# Side-chain replacements in a minibinder against a DjlA N-terminal domain-containing protein

The binder covers a mostly helical surface of a co-chaperone DjlA N-terminal domain-containing protein from Xanthomonadales. Leucines, valines and phenylalanines make much of this surface hydrophobic, with charged and polar side chains alongside them.

Target sequence: MTQGEHPAPVGRFGAILRDLGSSIGDLLGGGRLEPEQAVSVEVAFGLLGYLAGVDSIVTSHEAEFVNQLMDELQLSTRARDLAQQAFSRGRKREIAVDAELDRFLATYPRGGAEARRLHDALYRLAAADGRLQPREKAFLDAVTAKLV

Starting binder: MSRLEKFYLILFIAFDLFVSTLAAGKSEEKQRKARAIIEKFREFLEERYREDERRERERRRRQ

In silico complex, binder last:
């Protein structure tokens, strides 16, 4: 045990995060993303990035927290890289939003629970700042037209 | 909304979508499990946010 302040309590955070990681593994059905899951993750994170934009600056402390979180959850390197790369492409506006929505709809029908959840998540992120820029409004209108 | 609040909100939304995508089209049992995972993560992030706020208040008192 190190001297001075205790690091984050292993019992509370460690147990919670290990339980979450184990439960996520059960959902994966063997620990790997299926092709449909990978496409859906890529689309969702790309659209999140597109909406968040290049203005989202992450401090070194925030980046360290996210890395530690991913390590504690024991997420595979492929899943981490897929989500991060998709988010980055979206932030740089290097995706075609309509094409990405069409890829999502190939698996999950318009108006279905998955489409509504994606739409709600994007709306909540946009509303967090309390006002919408014209580009954000146009983006949300396009998403609504495809998913609702 | 503060910068820290926005960071935790984005992190939660991303986690919610990730876990929800894994359970999409699966059994009702797996969908319930996904919702439970998401709720536990939300609770974890709330605790981290409160801890960060406590540290910030203590830092400001030393000024």

All structures and binding effects here are computed, and none has been tested experimentally.

The binder's first helix lies against target Phe45, Leu48, Phe65 and Leu125, and its second covers target Phe13, Leu20 and Ile24. Each mutant is compared with the parent, the best design so far. Residues belong to the binder unless marked as the target's.

## Arg3 to Ile, Phe15 to Tyr, Glu47 to Asp

Under these replacements, the interface is predicted to become weaker. Early in the first helix, Ile3 loses arginine's salt bridge to target Glu62 and its hydrogen bond to the target Ile57 backbone. Tyr15 keeps the old contacts, while the shorter Asp47 only grazes target Phe13. The parent stays.

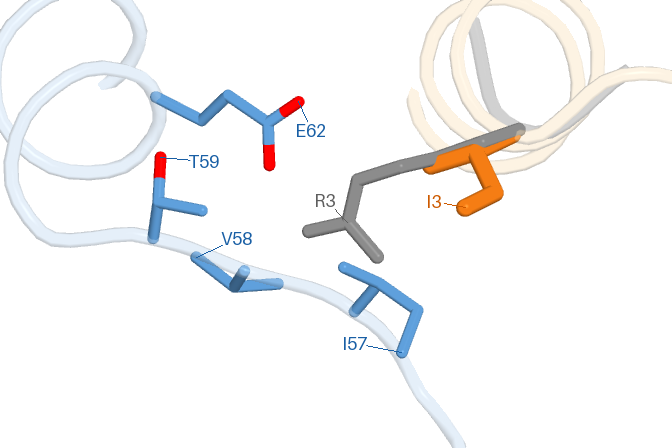
Arg3 to Ile near target Ile57 and Glu62, with the old side chain gray, the new one orange and target residues blue. Throughout, dashed lines are the polar contacts of just the one model drawn; some don't hold up in repeat predictions, and the text doesn't count them.

## Ile37 to Leu, Phe41 to Tyr, Arg42 to Lys

Evaluated together, these second-helix replacements help predicted binding. Leu37 keeps target Leu20, Ser23 and Ile24 but leaves target Leu27, Tyr41 leaves target Leu69, and position 42 remains off the interface. Elsewhere, Phe18 gains target Leu33. The contacts do not clearly explain the improvement. This mutant becomes the parent.

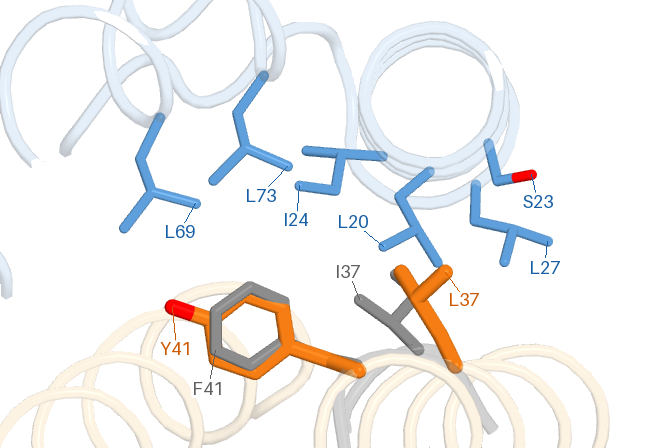
Ile37 to Leu and Phe41 to Tyr near target Leu20, Ile24 and Leu69.

## Asp16 to Pro, Leu17 to Arg

If this pair is introduced, binding is expected to weaken greatly. In the parent, Asp16 pairs with target Arg124, and Leu17 rests against target Leu48, Arg117 and Ala121. The mutant cannot be placed reliably and is dropped. Proline may disrupt the first helix, and arginine probably suits leucine's site poorly.

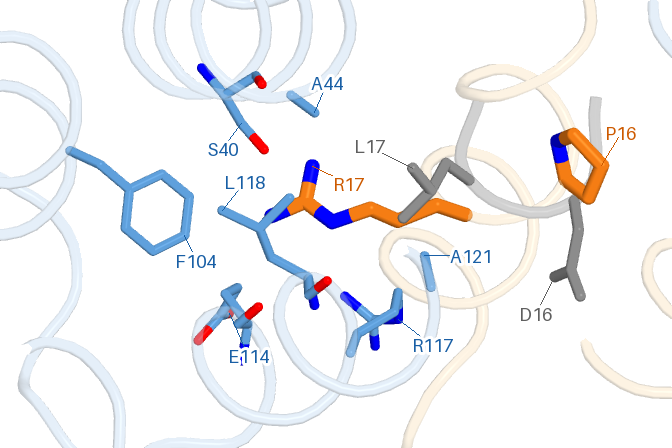
Asp16 to Pro and Leu17 to Arg, laid onto the parent's pose, near target Arg117 and Ala121.

## Ala23 to Leu, Leu45 to Gly

What these replacements produce is much weaker predicted binding. Leu23 reaches target Leu27 and Leu28, but Gly45 gives up leucine's contact with target Phe65. Glycine may also loosen the second helix, though neither replacement is tested alone. The parent stays.

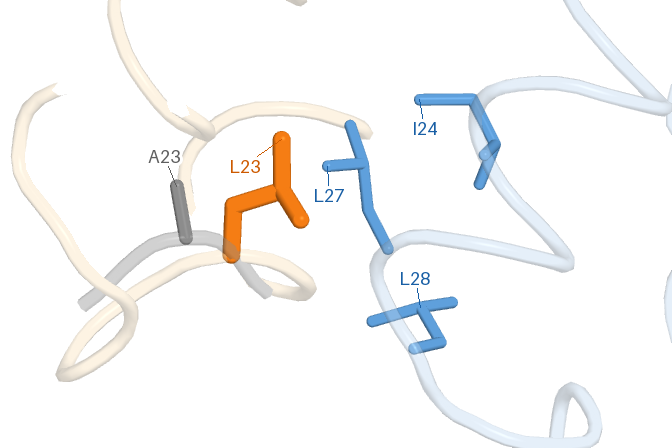
Ala23 to Leu near target Ile24, Leu27 and Leu28.

## Arg3 to Ile, Lys26 to Arg

In this mutant, the modelled interaction is disfavoured. Ile3 touches target Val58 but again loses the polar links to target Ile57 and Glu62. In the loop, Arg26 adds a hydrogen bond to the target Leu27 backbone. Both Ile3 mutants fall behind, suggesting that Arg3 is useful, and the parent stays.

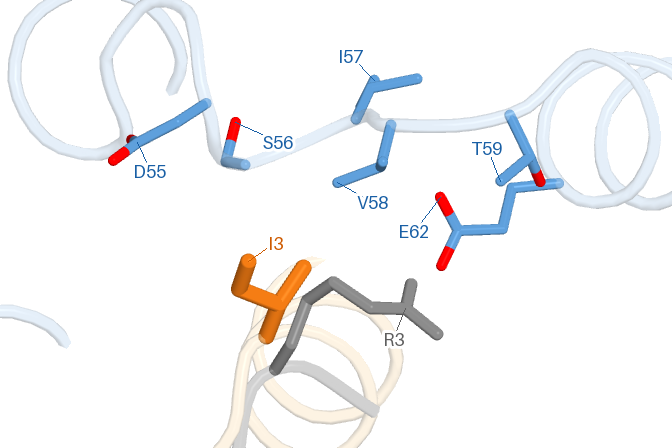
Arg3 to Ile near target Ile57, Val58 and Glu62.

## Leu17 to Trp, Tyr41 to Phe

The predicted consequence of this pair for complex formation is a gain. In the first helix, Trp17 leaves target Leu48 and Ala121, lies against target Ala44, Phe104, Arg117 and Leu118, and hydrogen-bonds to target Ser40. Its broad ring and NH donor plausibly suit this partly polar pocket. The restored Phe41 regains target Leu69 and may share the credit. Both are carried forward.

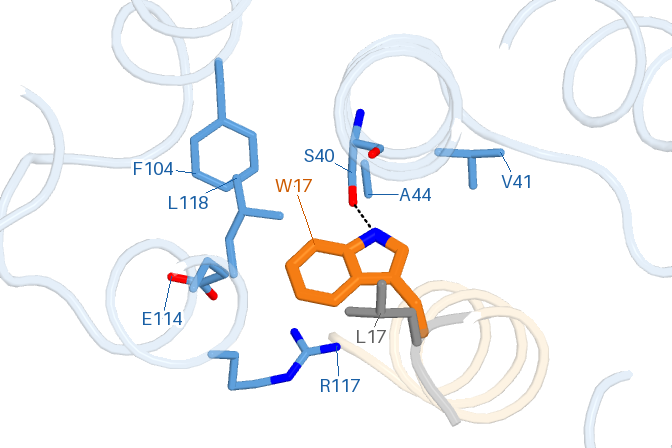
Leu17 to Trp near target Ser40, Ala44, Phe104 and Arg117.

## Phe12 to Ser, Arg48 to His

Under these replacements, the modelled interface becomes neither stronger nor weaker. Phe12 only brushes target Arg124, so serine has little contact to lose. In the second helix, His48 keeps target Phe13 and Phe65 and adds a hydrogen bond to the target Ala8 backbone, while Phe44 and Leu45 slip off target Phe65. The parent stays.

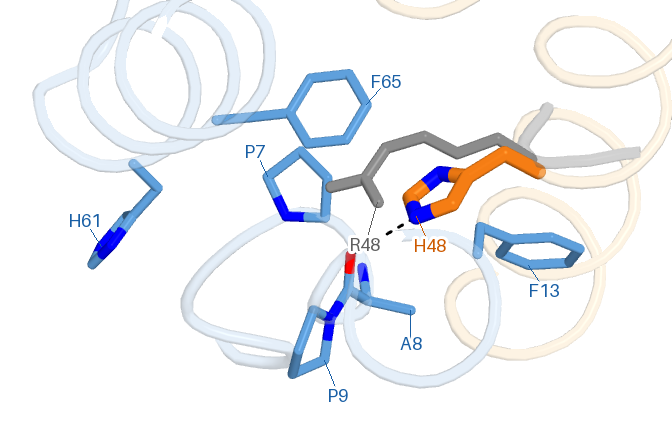
Arg48 to His near target Ala8, Phe13 and Phe65.

## Ser20 to Asp, Arg55 to His

On evaluation, this pair neither helps nor hurts predicted binding. Asp20 turns a glancing first-helix contact with target Arg117 into a salt bridge, and His55 loses a marginal contact with target His61. The cost of taking water away from the charges may offset their attraction. Neither is kept.

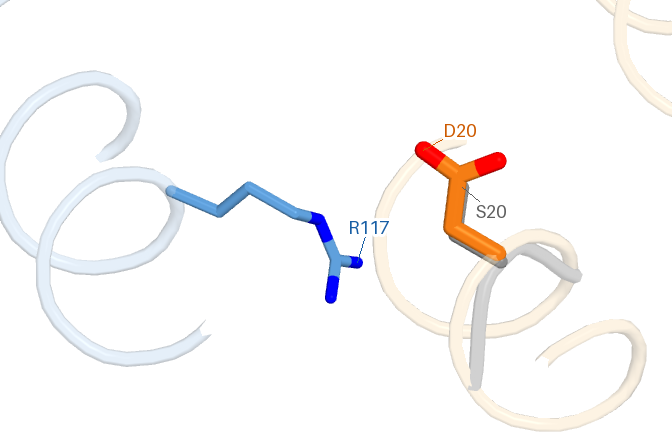
Ser20 to Asp beside target Arg117.

## Phe7 to Leu, Phe18 to Arg

If both enter the first helix, binding is predicted to weaken sharply. Leu7 keeps target Glu62 but loses target Phe65 and Val66. Arg18 leaves target Val41 and only skims target Leu33, Leu75 and Ala79, a nonpolar patch that probably accommodates charge poorly. Hydrogen bonds to target Ser40 also disappear. The parent stays.

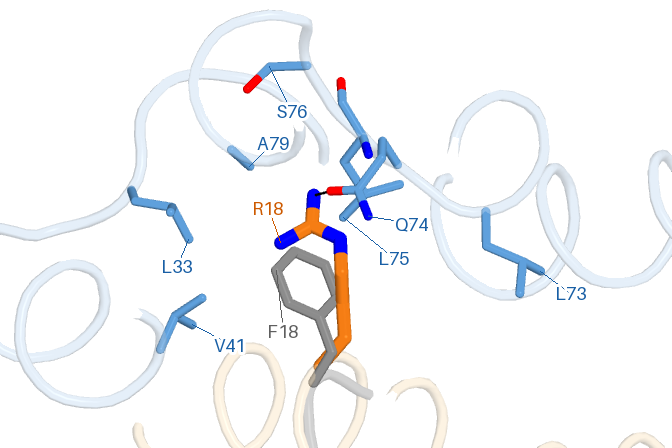
Phe18 to Arg near target Leu33, Val41 and Leu75.

## Ile13 to Trp, Glu47 to Ile

This pair produces weaker computed binding. Ile13 sits against target Leu48 and Leu125. Trp13 loses the latter but reaches target Ala44, Leu118, Ala121 and Leu122, while Ile47 forfeits a salt bridge to target Arg12. Crowding by the ring or the missing charge pair could outweigh the added contact. The parent stays.

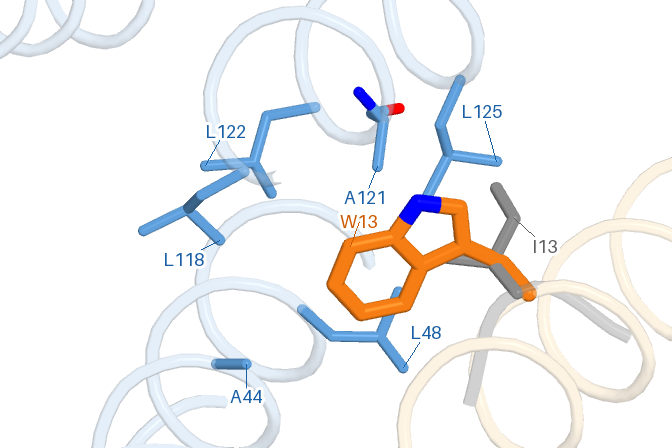
Ile13 to Trp near target Leu48, Ala121 and Leu125.

## Arg3 to Met, Phe41 to Asp

For this mutant, interaction is predicted to be strongly disfavoured. No dependable bound arrangement emerges. Methionine cannot reproduce the salt bridge to target Glu62, and aspartate would put a charge where Phe41 meets target Leu20 and Leu69. Either could contribute, and both are dropped.

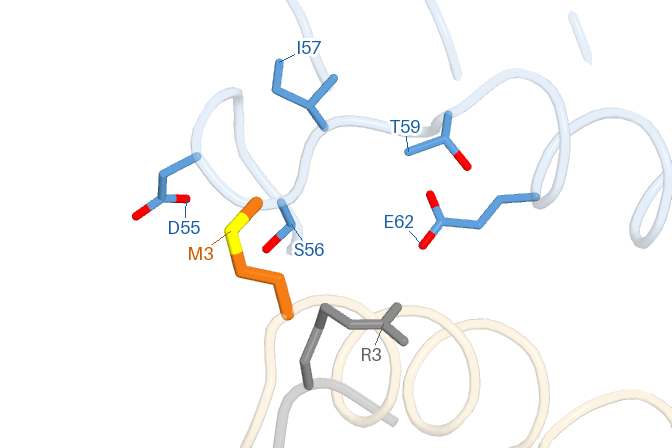
Arg3 to Met near target Ile57 and Glu62.

## Leu22 to Val, Lys30 to Leu, Lys40 to Arg

Under these replacements, predicted interface strength stays about level. Late in the first helix, Val22 keeps target Leu28 and trades target Gly31 and Leu33 for target Leu27. Positions 30 and 40 retain their partners, and Arg40 adds a salt bridge to target Asp19. The changes may cancel out. The parent stays.

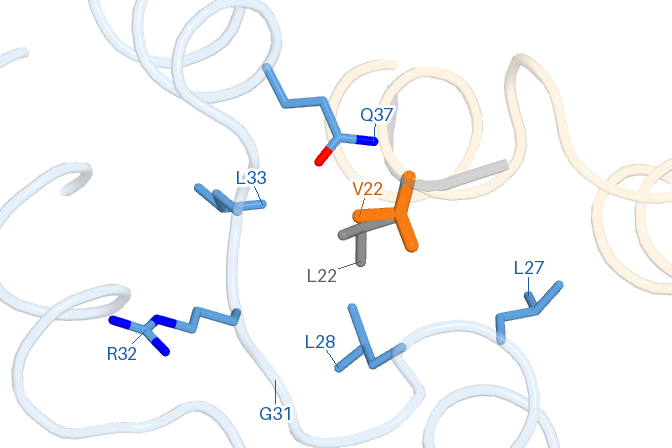
Leu22 to Val near target Leu27, Leu28 and Leu33.

## Phe7 to Leu, Leu11 to Asn, Ala34 to Tyr

Evaluated as a set, these replacements hurt predicted binding badly. Leu7 again loses target Phe65 and Val66, and Asn11 puts a polar amide against target Phe65 and Leu69. Poorer hydrophobic cover by the first helix probably outweighs Tyr34's added packing on target Ile24 and Leu27. The parent stays.

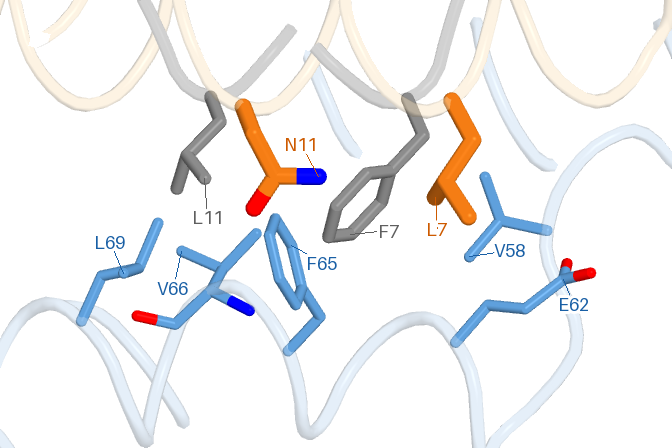
Phe7 to Leu and Leu11 to Asn near target Phe65, Val66 and Leu69.

## Thr21 to Pro, Glu46 to Leu

If these are introduced, binding is expected to stay about the same. Pro21 loses threonine's hydrogen bonds to target Gln37 and Ser40, while position 46 remains off the interface. New contacts, including a Met1 backbone hydrogen bond to target Asp129, may compensate, and proline may be tolerable near the first helix's end. Neither is kept.

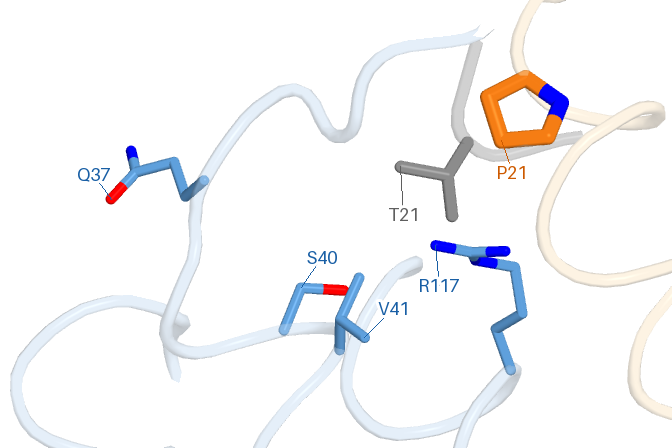
Thr21 to Pro near target Gln37, Ser40 and Arg117.

## Leu22 to Phe, Lys40 to Ala

What this pair produces is tighter predicted binding. Phe22 keeps target Leu28 and Leu33, leaves target Gly31 and extends to target Gln37 and Val41, plausibly filling this patch better. Ala40 gives up lysine's contact with target Leu20. The binder also shifts, and Lys6 gains a hydrogen bond to the target Ala52 backbone, so the benefit cannot be assigned to one side chain. This mutant becomes the parent.

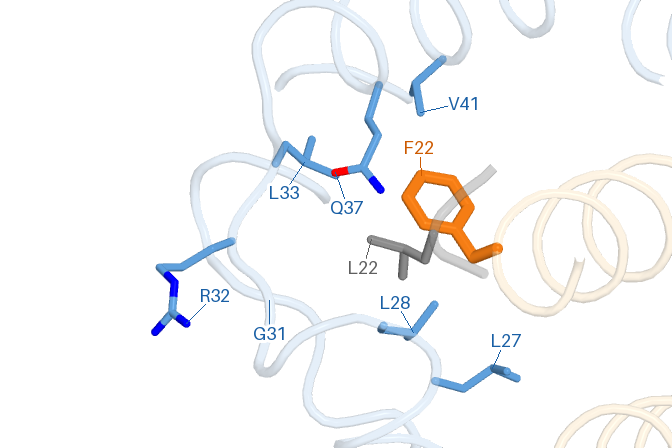
Leu22 to Phe near target Leu28, Leu33, Gln37 and Val41.

## Phe15 to Arg, Phe22 to Trp, Glu47 to Tyr

With these replacements, the computed interaction is heavily disfavoured. The mutant has no trustworthy placement on the target. Arg15 would bring charge to phenylalanine's site against target Phe13 and Leu73, and Trp22 may be too bulky. Glu47 has no stable contact to lose. The parent stays.

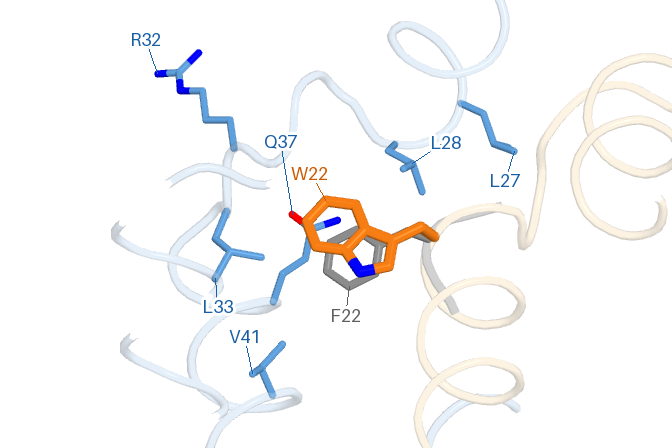
Phe22 to Trp near target Leu28, Leu33 and Val41.

## Trp17 to Tyr, Phe44 to Asp

This pair makes no appreciable difference to predicted complex formation. Tyr17 keeps target Ala44 and Arg117 and hydrogen-bonds to target Ser40, suggesting that another polar aromatic can serve here. Asp44 retains target Phe13 but loses target Pro9 and Phe65, a loss the outcome does not reflect. Neither is kept.

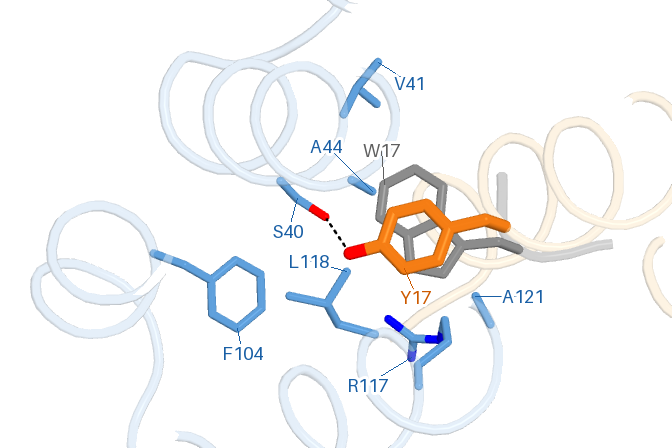
Trp17 to Tyr near target Ser40, Ala44 and Arg117.

## Ala14 to Val, Thr21 to Asn, Phe41 to Gln

Under these replacements, the interface is predicted to become far weaker. Val14 still meets target Phe45 but may crowd it, and position 21 stays marginal. Gln41 keeps target Phe13 but loses target Leu69, probably a poor exchange on a nonpolar surface. The parent stays.

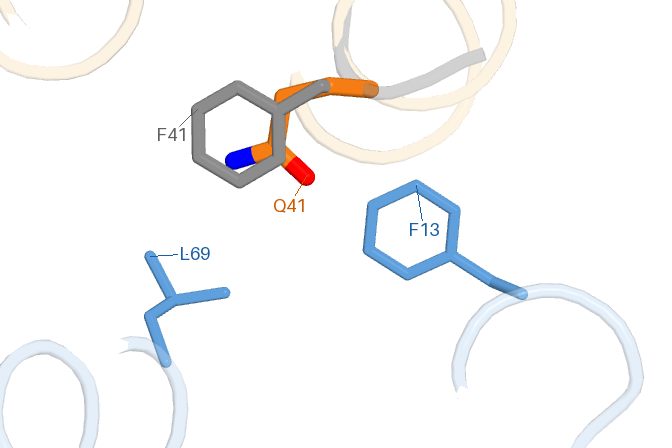
Phe41 to Gln near target Phe13 and Leu69.

## What this target wants from a binder

The best design is the mutant that adds Leu22 to Phe and Lys40 to Ala to the inherited Leu17 to Trp, Ile37 to Leu and Arg42 to Lys. It is predicted to bind far better than the start, with a confidently modelled interface.

Final binder: MSRLEKFYLILFIAFDWFVSTFAAGKSEEKQRKARALIEAFKEFLEERYREDERRERERRRRQ

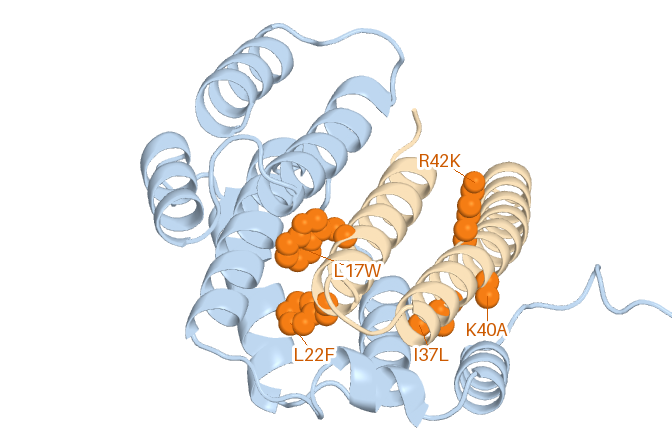
The final complex, with the target pale blue, the binder pale orange and side chains that differ from the start as orange spheres.

The predictions favor a first helix with a continuous hydrophobic face: Phe7 and Leu11 on target Phe65 and Val66, Ile10 and Ile13 on target Leu125, a small Ala14 on target Phe45, and Phe15, Phe18 and Phe22 on target Leu73, Leu75 and Leu28. Position 17 appears to suit an aromatic with a polar group, tryptophan or tyrosine. On the second helix, nonpolar Leu37 and Phe41 cover target Phe13, Leu20 and Leu69. Arg3 and Asp16 supply charges complementary to target Glu62 and Arg124.

Because the replacements come in groups, these preferences are inferences. The predictions argue against removing Arg3, shrinking Phe7, putting charges or amides at positions 11, 15, 18 and 41, and placing proline or glycine well inside a helix. An added salt bridge or a larger side chain does not reliably improve predicted binding.